A nanobody against a PqqD family protein

The surface covered by the nanobody was mostly helical, with a short stretch of strand and some loop residues at its edges, and it mixed hydrophobic side chains with charged ones. It belonged to our target, a PqqD family protein from an Elusimicrobiota bacterium. All structures and effects on binding here were predictions from modelled interfaces, and none was measured.

The target sequence, possibly one domain of the protein: MIYNQGMGYKPKKGLAHREIDGSVYIVDAAGSRLHRLNGTGSFIWKNLASGKTPGSIAAALRKEFEVSGEEASADTEDFIRELEKAGLVEEK

The starting nanobody: EVQLVESGGGLVQAGGSLRLFCAASGFLFSLFTMAWLRQAPGKRREWVALINVFGNTEYADSVKDRFTISRDNAKNTVSLQMNSLKPEDTAIYFCARITLSGRDLWGQGTQVTVSS

Modelled complex:
């Protein structure tokens, strides 16, 4: 419920991230962990990193995929929870 | 519309191999942790393997080094390669979408029977 209040998210401070051949690679310089995203996940990450809101990201996704607007929104929120659990994003 | 459909189950002799497949539709598959679970006759459903949104995997101790989970985000499928099968691997195997929000989704399962 609190996560569904339209809170914005951004990449956590201190991460390095780069796109290589359509995949996004995220490195925690202090922790030496490497995370890779492709496809829709890399699209969401890049839009969060550029300051887009979860709502606008979900709207863009519903235009490109065979899912309902409600599913696109819910799936985007679930993915952001996965990123937050992995320590890659934070509320802004 | 939103569904998971398992296939590839069957009867196999101990020591043999099977590959299970799970086809997903109606949701943004690549955004989710996916898992295989199993339920043996008279037992509770137990975790077997998972693969997260980054492609990282984890396995139950009982199947480690024998089973391999993999995903194909382009085809919206997750698979489970099962090698060195034992009679105790006999179960209905379920594909699952796992969430932190309570939006878990389960398939109907596919039967795997390992004869001794």
């Amino acid at each position: 419920m609190i996560y569904n209040q339209g809170m914005g998210y951004k990449p956590k401070k201190g991460l390095a991230h780069r796109e290589i051949d359509g995949s996004v690679y995220i490195v925690d310089a202090a922790g030496s962990r490497l995370h890779r995203l492709n496809g829709t996940g890399s699209f969401i990450w890049k839009n969060l990193a550029s300051g887009k809101t979860p709502g606008s990201i979900a709207a863009a996704l519903r235009k490109e995929f065979e899912v309902s607007g409600e599913e696109a929104s819910a799936d985007t929120e679930d993915f952001i929870r996965e990123l937050e659990k992995a320590g890659l994003v934070e509320e802004k | 519309e939103v569904q998971l459909v398992e296939s590839g189950g069957g009867l196999v002799q101990a020591g043999g191999s099977l590959r299970l497949f799970c086809a997903a539709s109606g949701f943004l598959f690549s955004l989710f942790t996916m898992a295989w679970l199993r339920q043996a006759p008279g037992k509770r459903r137990e975790w077997v393997a998972l693969i997260n949104v980054f492609g990282n995997t984890e396995y139950a101790d009982s199947v480690k080094d024998r089973f391999t989970i993999s995903r194909d985000n382009a085809k919206n499928t997750v698979s489970l390669q099962m090698n060195s099968l034992k009679p105790e691997d006999t179960a209905i195997y379920f594909c699952a979408r796992i969430t932190l929000s309570g939006r878990d989704l389960w398939g109907q399962g596919t039967q795997v029977t390992v004869s001794s």

Residues were numbered sequentially along each chain, without an antibody numbering scheme. In the starting model, the binder's CDR1 lay across the target's Thr40, Ile44 and Asp75, CDR2 reached Phe79 and Leu83, and CDR3 ran beside Asp78 and Arg81. In each round, a script mutated the best design so far, which we will call the parent sequence, and the variant was compared with it.

1. We began with L100I, in CDR3, which was predicted to be harmful. The binder's Leu100 had rested against the target's Arg81 and Lys85, whose long side chains offer a nonpolar surface beneath their charged tips. Isoleucine kept only the contact with Arg81, perhaps because branching next to the backbone changed its reach. Elsewhere, the binder's Leu28 gained the target's Leu61 but lost its packing and backbone hydrogen bond with Asp75, and the binder's Phe32 left Asp78. We kept the parent sequence.

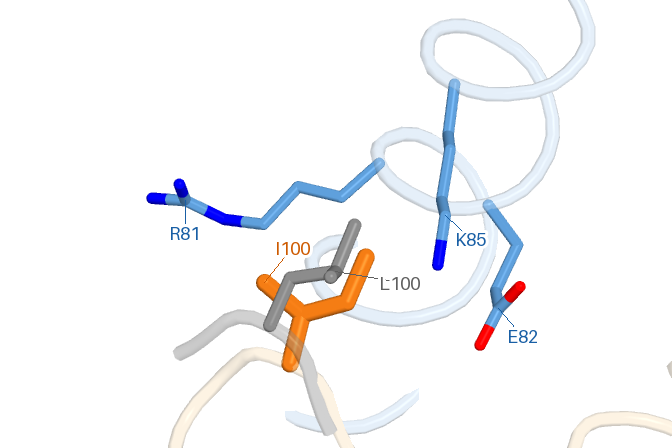
L100I beside the target's Arg81, Glu82 and Lys85, with the old side chain in gray, the new one in orange and target residues in blue. The close-ups each come from a single predicted structure, whose polar contacts are dashed; a bond that most other predictions lack is treated as absent in the text.

2. With G26Y/L31I/T99Y, predicted affinity decreased sharply. The variant could not be placed reliably on the target, so there were no new contacts to read. In the parent sequence, the binder's Gly26 had only grazed the target's Glu71, Leu31 had nestled among Thr40, Ile44, Asp75 and Phe79, and Thr99 had leaned on Asp78. Reshaping the leucine or adding bulky rings might have spoiled the fit, but the effects could not be separated.

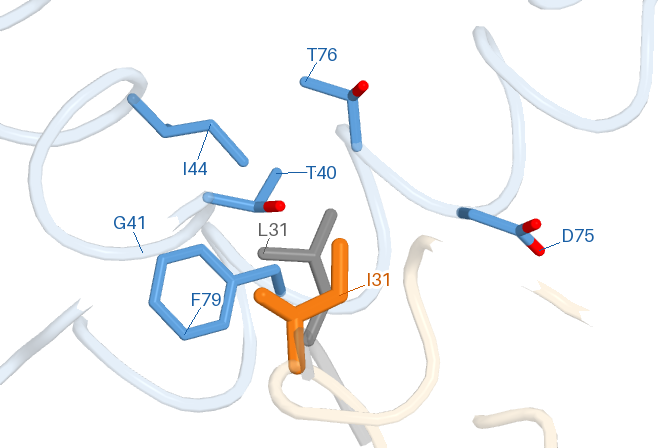
L31I among the target's Thr40, Ile44, Asp75 and Phe79.

3. L31Y/F32Y/V53L was predicted to be very harmful, and gave no dependable model of the complex. Besides replacing Leu31, it altered the binder's Phe32, which had lain against the target's Asp75 and Asp78, and Val53 of CDR2, which had touched Phe79 and Glu82. Every replacement was larger than the original, so crowding was a possible cause.

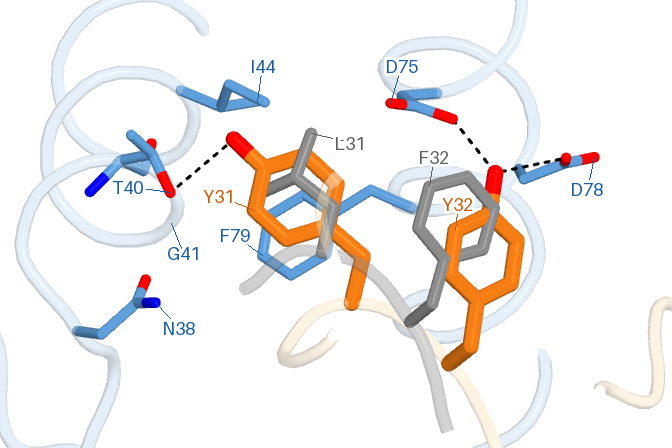
L31Y and F32Y near the target's Thr40, Ile44, Asp75, Asp78 and Phe79.

4. Next came F27G/L100V/S101I, and a large decrease in predicted affinity. The binder's Phe27 had only brushed the target's Glu71 and Asp75, while Leu100 had covered Arg81 and Lys85, and Ser101 had hydrogen-bonded to Asp78. Glycine makes a loop more flexible, valine is shorter than leucine, and isoleucine has no hydroxyl to offer a carboxylate. Any of these could have mattered, and the variant's position was too uncertain to tell us more.

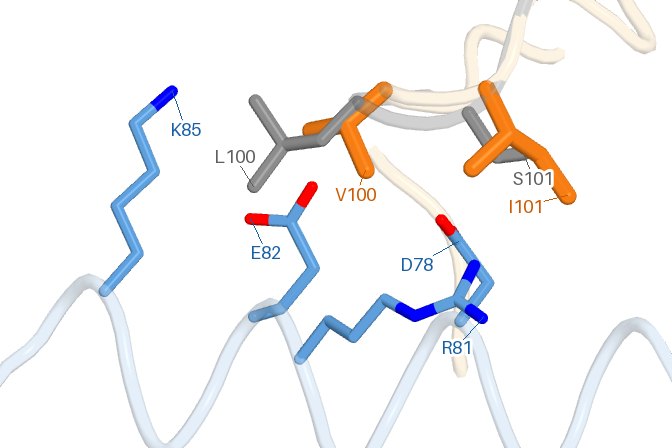
L100V and S101I with the target's Asp78, Arg81, Glu82 and Lys85.

5. G26E/S30G/L31I, all within CDR1, was predicted to be strongly harmful. Again no trustworthy arrangement emerged. The binder's Gly26 had been near the target's Glu71, where a new glutamate might be repelled, and Ser30 had lightly touched Thr40 and Gly41. Isoleucine at binder position 31 recurred from round 2, which made it a suspect without establishing it as the cause.

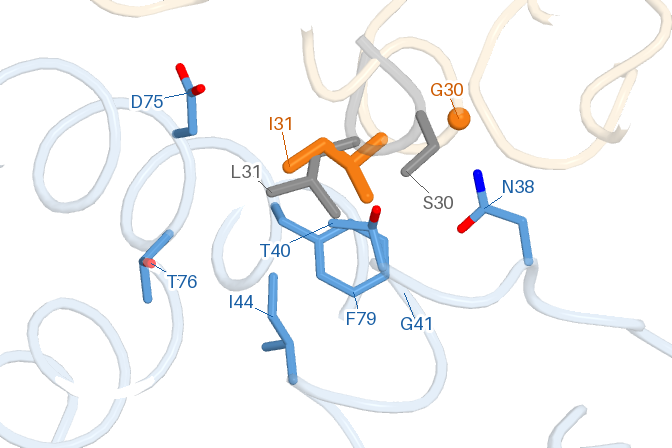
L31I and S30G near the target's Asn38, Thr40, Gly41, Ile44 and Phe79.

6. Predicted affinity also decreased steeply for F27Y/L31Y/V53I, whose placement on the target remained unresolved. The binder's Phe27 gained a hydroxyl, and Val53, formerly against the target's Phe79 and Glu82, grew by one carbon. The biggest change put a phenol ring in the largely nonpolar site that had held Leu31, though it was not tested alone. The starting design was still the parent sequence.

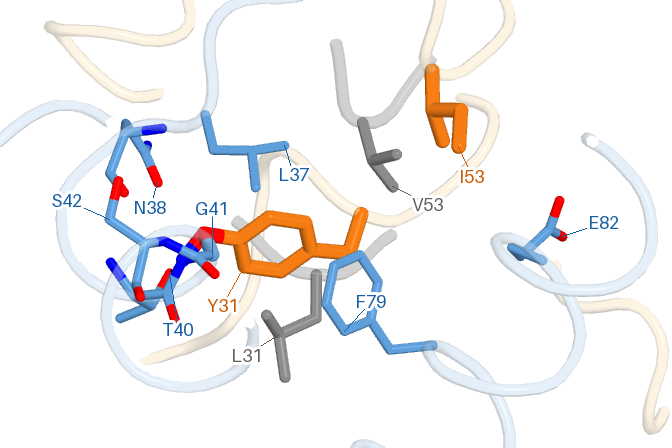
L31Y and V53I near the target's Leu37, Thr40, Phe79 and Glu82.

7. F32Y/T33S/T99S was predicted to be helpful. The binder's Tyr32 retained the packing of phenylalanine against the target's Asp75 and Asp78 and added hydrogen bonds to both. Ser33 preserved threonine's hydrogen bond to the target's Glu82, and Ser99 hydrogen-bonded to Asp78, where threonine had merely packed. Hydroxyls are natural partners for carboxylates, but this round could not apportion the credit. Farther away, the binder's Phe27 settled on the target's Glu71 and Leu28 on Leu61, while the backbone of Ser30 replaced the framework's Asn73 as a partner for the target's Asn38. This variant became the parent sequence.

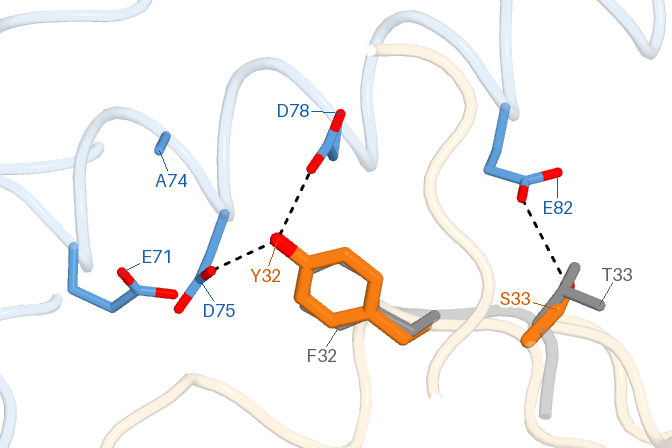
F32Y and T33S facing the target's Glu71, Asp75, Asp78 and Glu82.

8. The reversion S99T caused a large decrease in predicted affinity. Where the binder's Ser99 had hydrogen-bonded to the target's Asp78, threonine scarcely reached it. The binder also lost the packing of Phe27 on the target's Glu71, a salt bridge from Arg97 to that same glutamate, and the contact of Leu100 with Glu82. Both serine and threonine carry a hydroxyl, so the extra methyl group probably hindered its positioning. This isolated Ser99 as important in this background, and we retained it.

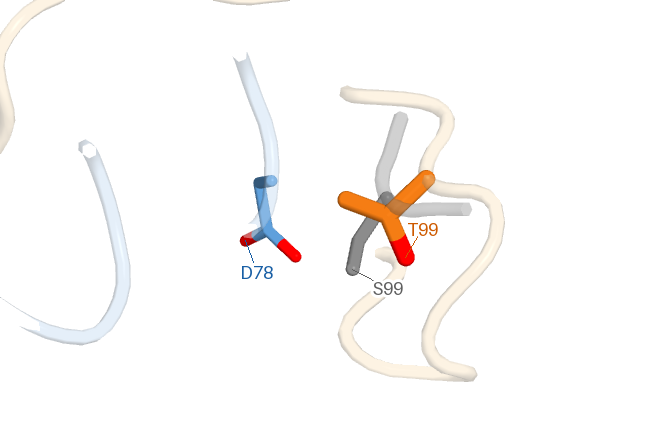
S99T next to the target's Asp78.

9. I98E, in CDR3, was predicted to be severely harmful, and left no credible bound structure. The binder's Ile98 had made only marginal contact with the target's Glu82, so lost contacts hardly explained the result. A negative charge may have been unwelcome near this acidic helix, or the isoleucine may have supported the loop's own shape.

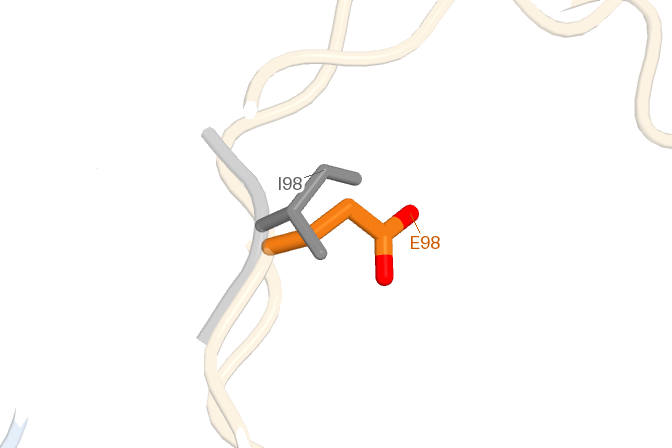
I98E, with no target residue close enough to be drawn.

10. For L31N/F54Y/R103Y, predicted affinity decreased greatly, and the model could not settle on a complex. Asparagine put a polar amide in place of the binder's Leu31. Phe54 of CDR2, which had sat among the target's His35, Leu37, Leu83, Ala86 and Leu88, acquired a hydroxyl in mostly hydrophobic surroundings. Arg103 of CDR3 had packed on the target's Ala74 and formed salt bridges with Glu71, Asp75 and Asp78, which a neutral tyrosine could not reproduce. Each mutation was a plausible liability.

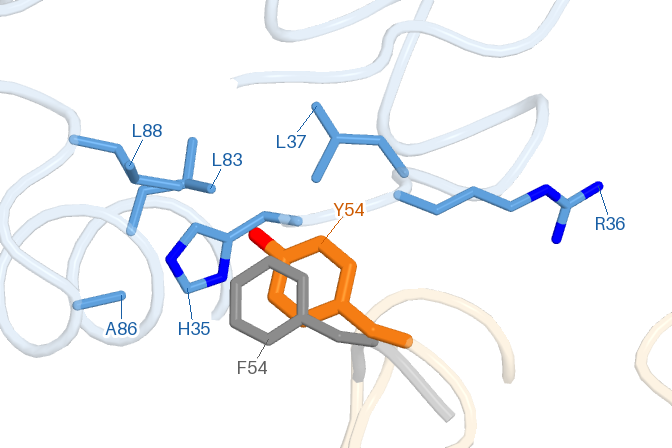
F54Y, laid onto the earlier design's pose, among the target's His35, Leu37, Leu83, Ala86 and Leu88.

11. L28W/L31Y/S101Q was predicted to be highly harmful, with no reliable binding geometry. The binder's Leu28 had fitted among the target's Leu61, Phe65, Val67, Ala72 and Asp75, with its backbone hydrogen-bonded to Asp75. Large rings here and in place of Leu31 may have overfilled both sites. Glutamine also lengthened binder position 101, where serine had bonded to the target's Asp78 and touched Arg81.

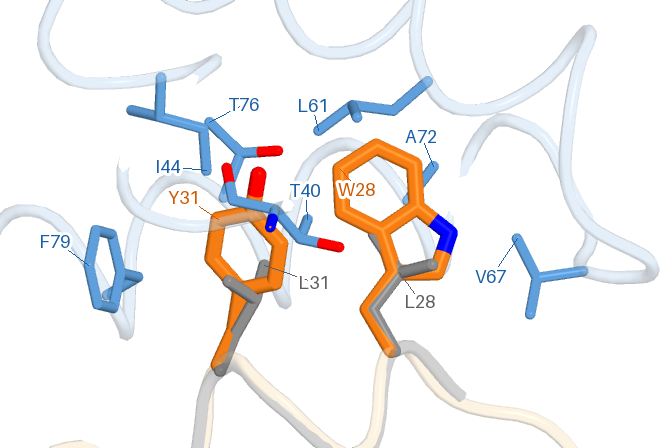
L31Y and L28W, laid onto the earlier design's pose, near the target's Thr40, Ile44, Leu61, Val67 and Phe79.

12. L28Y, on its own, decreased predicted affinity substantially. Yet the binder's Tyr28 kept the leucine's contacts and added a hydrogen bond to the backbone of the target's Leu61. The binder's Ser30 gained contacts with the target's Asn38, and the backbone of Ser101 bonded to Asp78. Against that, the binder's Phe27 and Arg97 both lost hold of the target's Glu71, as in round 8. The larger ring may have shifted the nanobody, although the contacts did not fully account for so large a decrease.

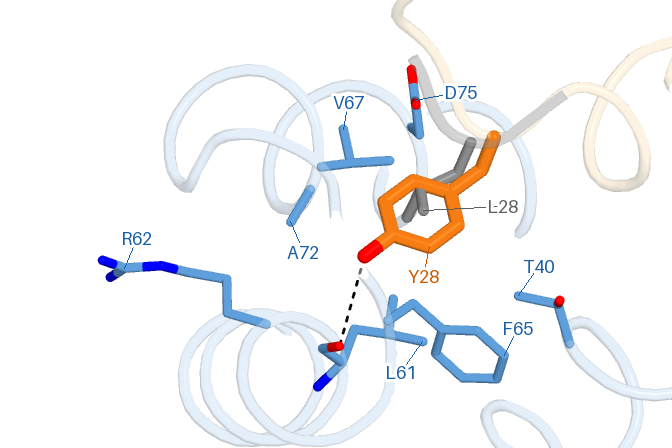
L28Y among the target's Leu61, Phe65, Val67, Ala72 and Asp75.

13. L31W/S33N/R103Y was predicted to be very harmful as well, and its orientation on the target could not be determined. Tryptophan demanded far more room than the binder's Leu31, asparagine changed the reach of Ser33 toward the target's Glu82, and tyrosine again removed the salt-bridging charge of Arg103. No single mutation could be blamed, and the design from round 7 remained the parent sequence.

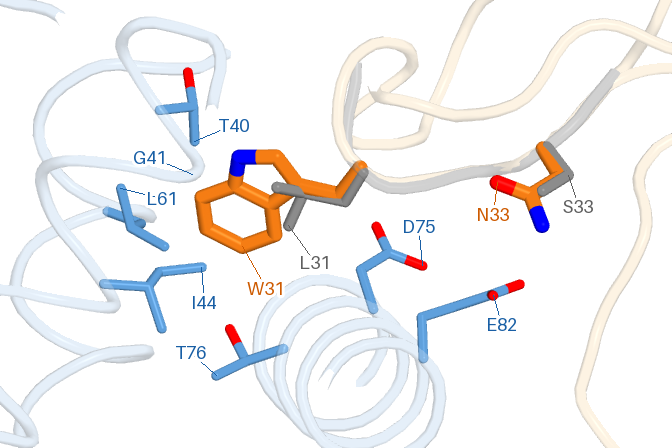
L31W and S33N, laid onto the earlier design's pose, near the target's Thr40, Ile44, Asp75 and Glu82.

14. With Y32L, predicted affinity increased. The binder's Leu32 still packed against the target's Asp75 and Asp78, but gave up tyrosine's hydrogen bonds to them, while the backbone of Ser101 gained one to Asp78. Those tyrosine bonds thus appeared dispensable. Perhaps the smaller side chain let CDR3, which shared these aspartates, sit more comfortably. We carried this variant forward as the parent sequence.

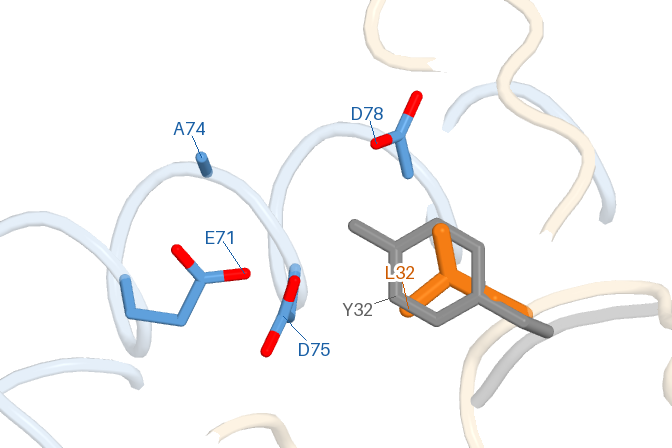
Y32L beside the target's Glu71, Ala74, Asp75 and Asp78.

15. F27I was predicted to be strongly harmful, and no convincing complex was found. The binder's Phe27 had packed only against the target's Glu71, a modest contact for such a large effect. Its flat ring may also have organized CDR1 in a way that a branched isoleucine could not.

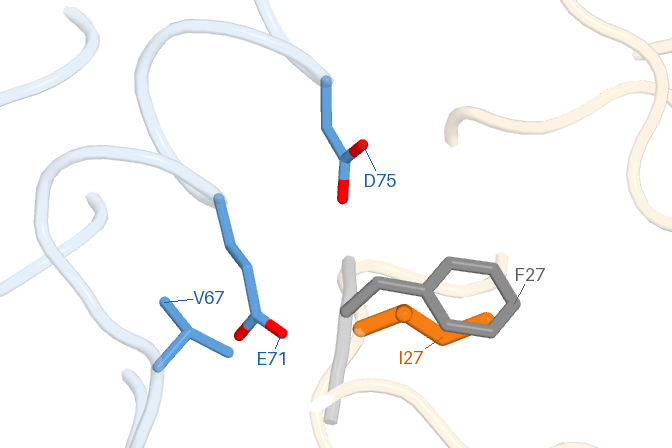
F27I near the target's Val67, Glu71 and Asp75.

16. L31M/L32P/S101Y brought a large decrease in predicted affinity and an uncertain placement. Methionine changed the shape of the binder's Leu31, and proline, replacing Leu32 beside the target's Asp75 and Asp78, constrained the CDR1 backbone. The binder's Ser101 had hydrogen-bonded to the target's Asp78 and Arg81, and tyrosine would hold its hydroxyl much farther out. These possibilities remained entangled, and the parent sequence stood.

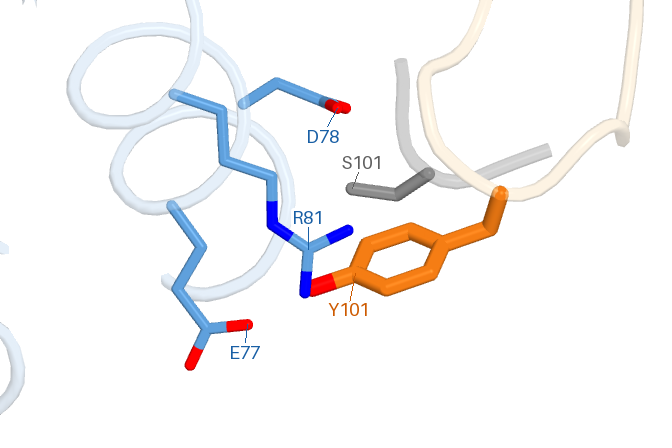
S101Y, laid onto the earlier design's pose, near the target's Glu77, Asp78 and Arg81.

The best design overall came from round 14 and differed from the start by F32L/T33S/T99S. Its predicted affinity was far higher than that of the starting nanobody, although its modelled interface was only moderately certain.

The final sequence: EVQLVESGGGLVQAGGSLRLFCAASGFLFSLLSMAWLRQAPGKRREWVALINVFGNTEYADSVKDRFTISRDNAKNTVSLQMNSLKPEDTAIYFCARISLSGRDLWGQGTQVTVSS

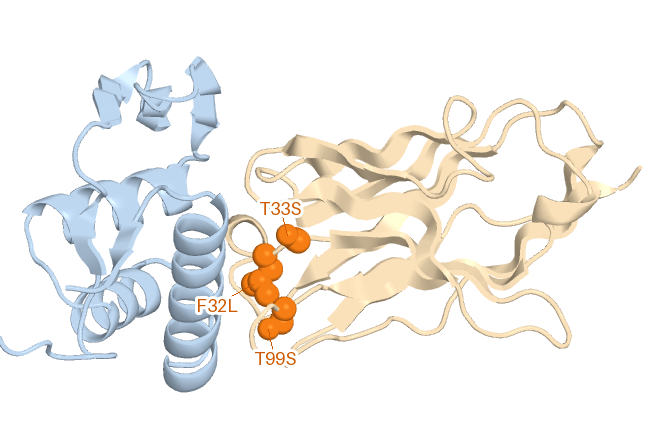
The whole final complex, with the target in pale blue, the binder in pale orange and side chains that differ from the start as orange spheres.

What, then, did this target want? On its nonpolar patches, the predictions favored a binder with Leu28 against the target's Leu61, Phe65 and Val67, Leu31 against Ile44 and Phe79, and Val53 and Phe54 across Phe79, Leu37, Leu83 and Leu88. Every variant that replaced the binder's Leu31 fared much worse, but always alongside other mutations, and Val53 and Phe54 were never tested alone either.

Along the target's acidic helix, the predictions favored small hydroxyls and positive charge: the binder's Ser99 and Ser101 at Asp78, Ser33 at Glu82, Arg97 at Glu71, and Arg103 spanning Glu71, Asp75 and Asp78. Of these, only Ser99 was tested in isolation. Single mutations also supported the binder's Phe27, Leu28, Leu32, Ile98 and Leu100. They argued against tyrosine at 28 or 32, glutamate at 98, threonine at 99, and isoleucine at 27 or 100. In these models, side chains of the right size and shape appeared to matter more than extra hydrogen bonds.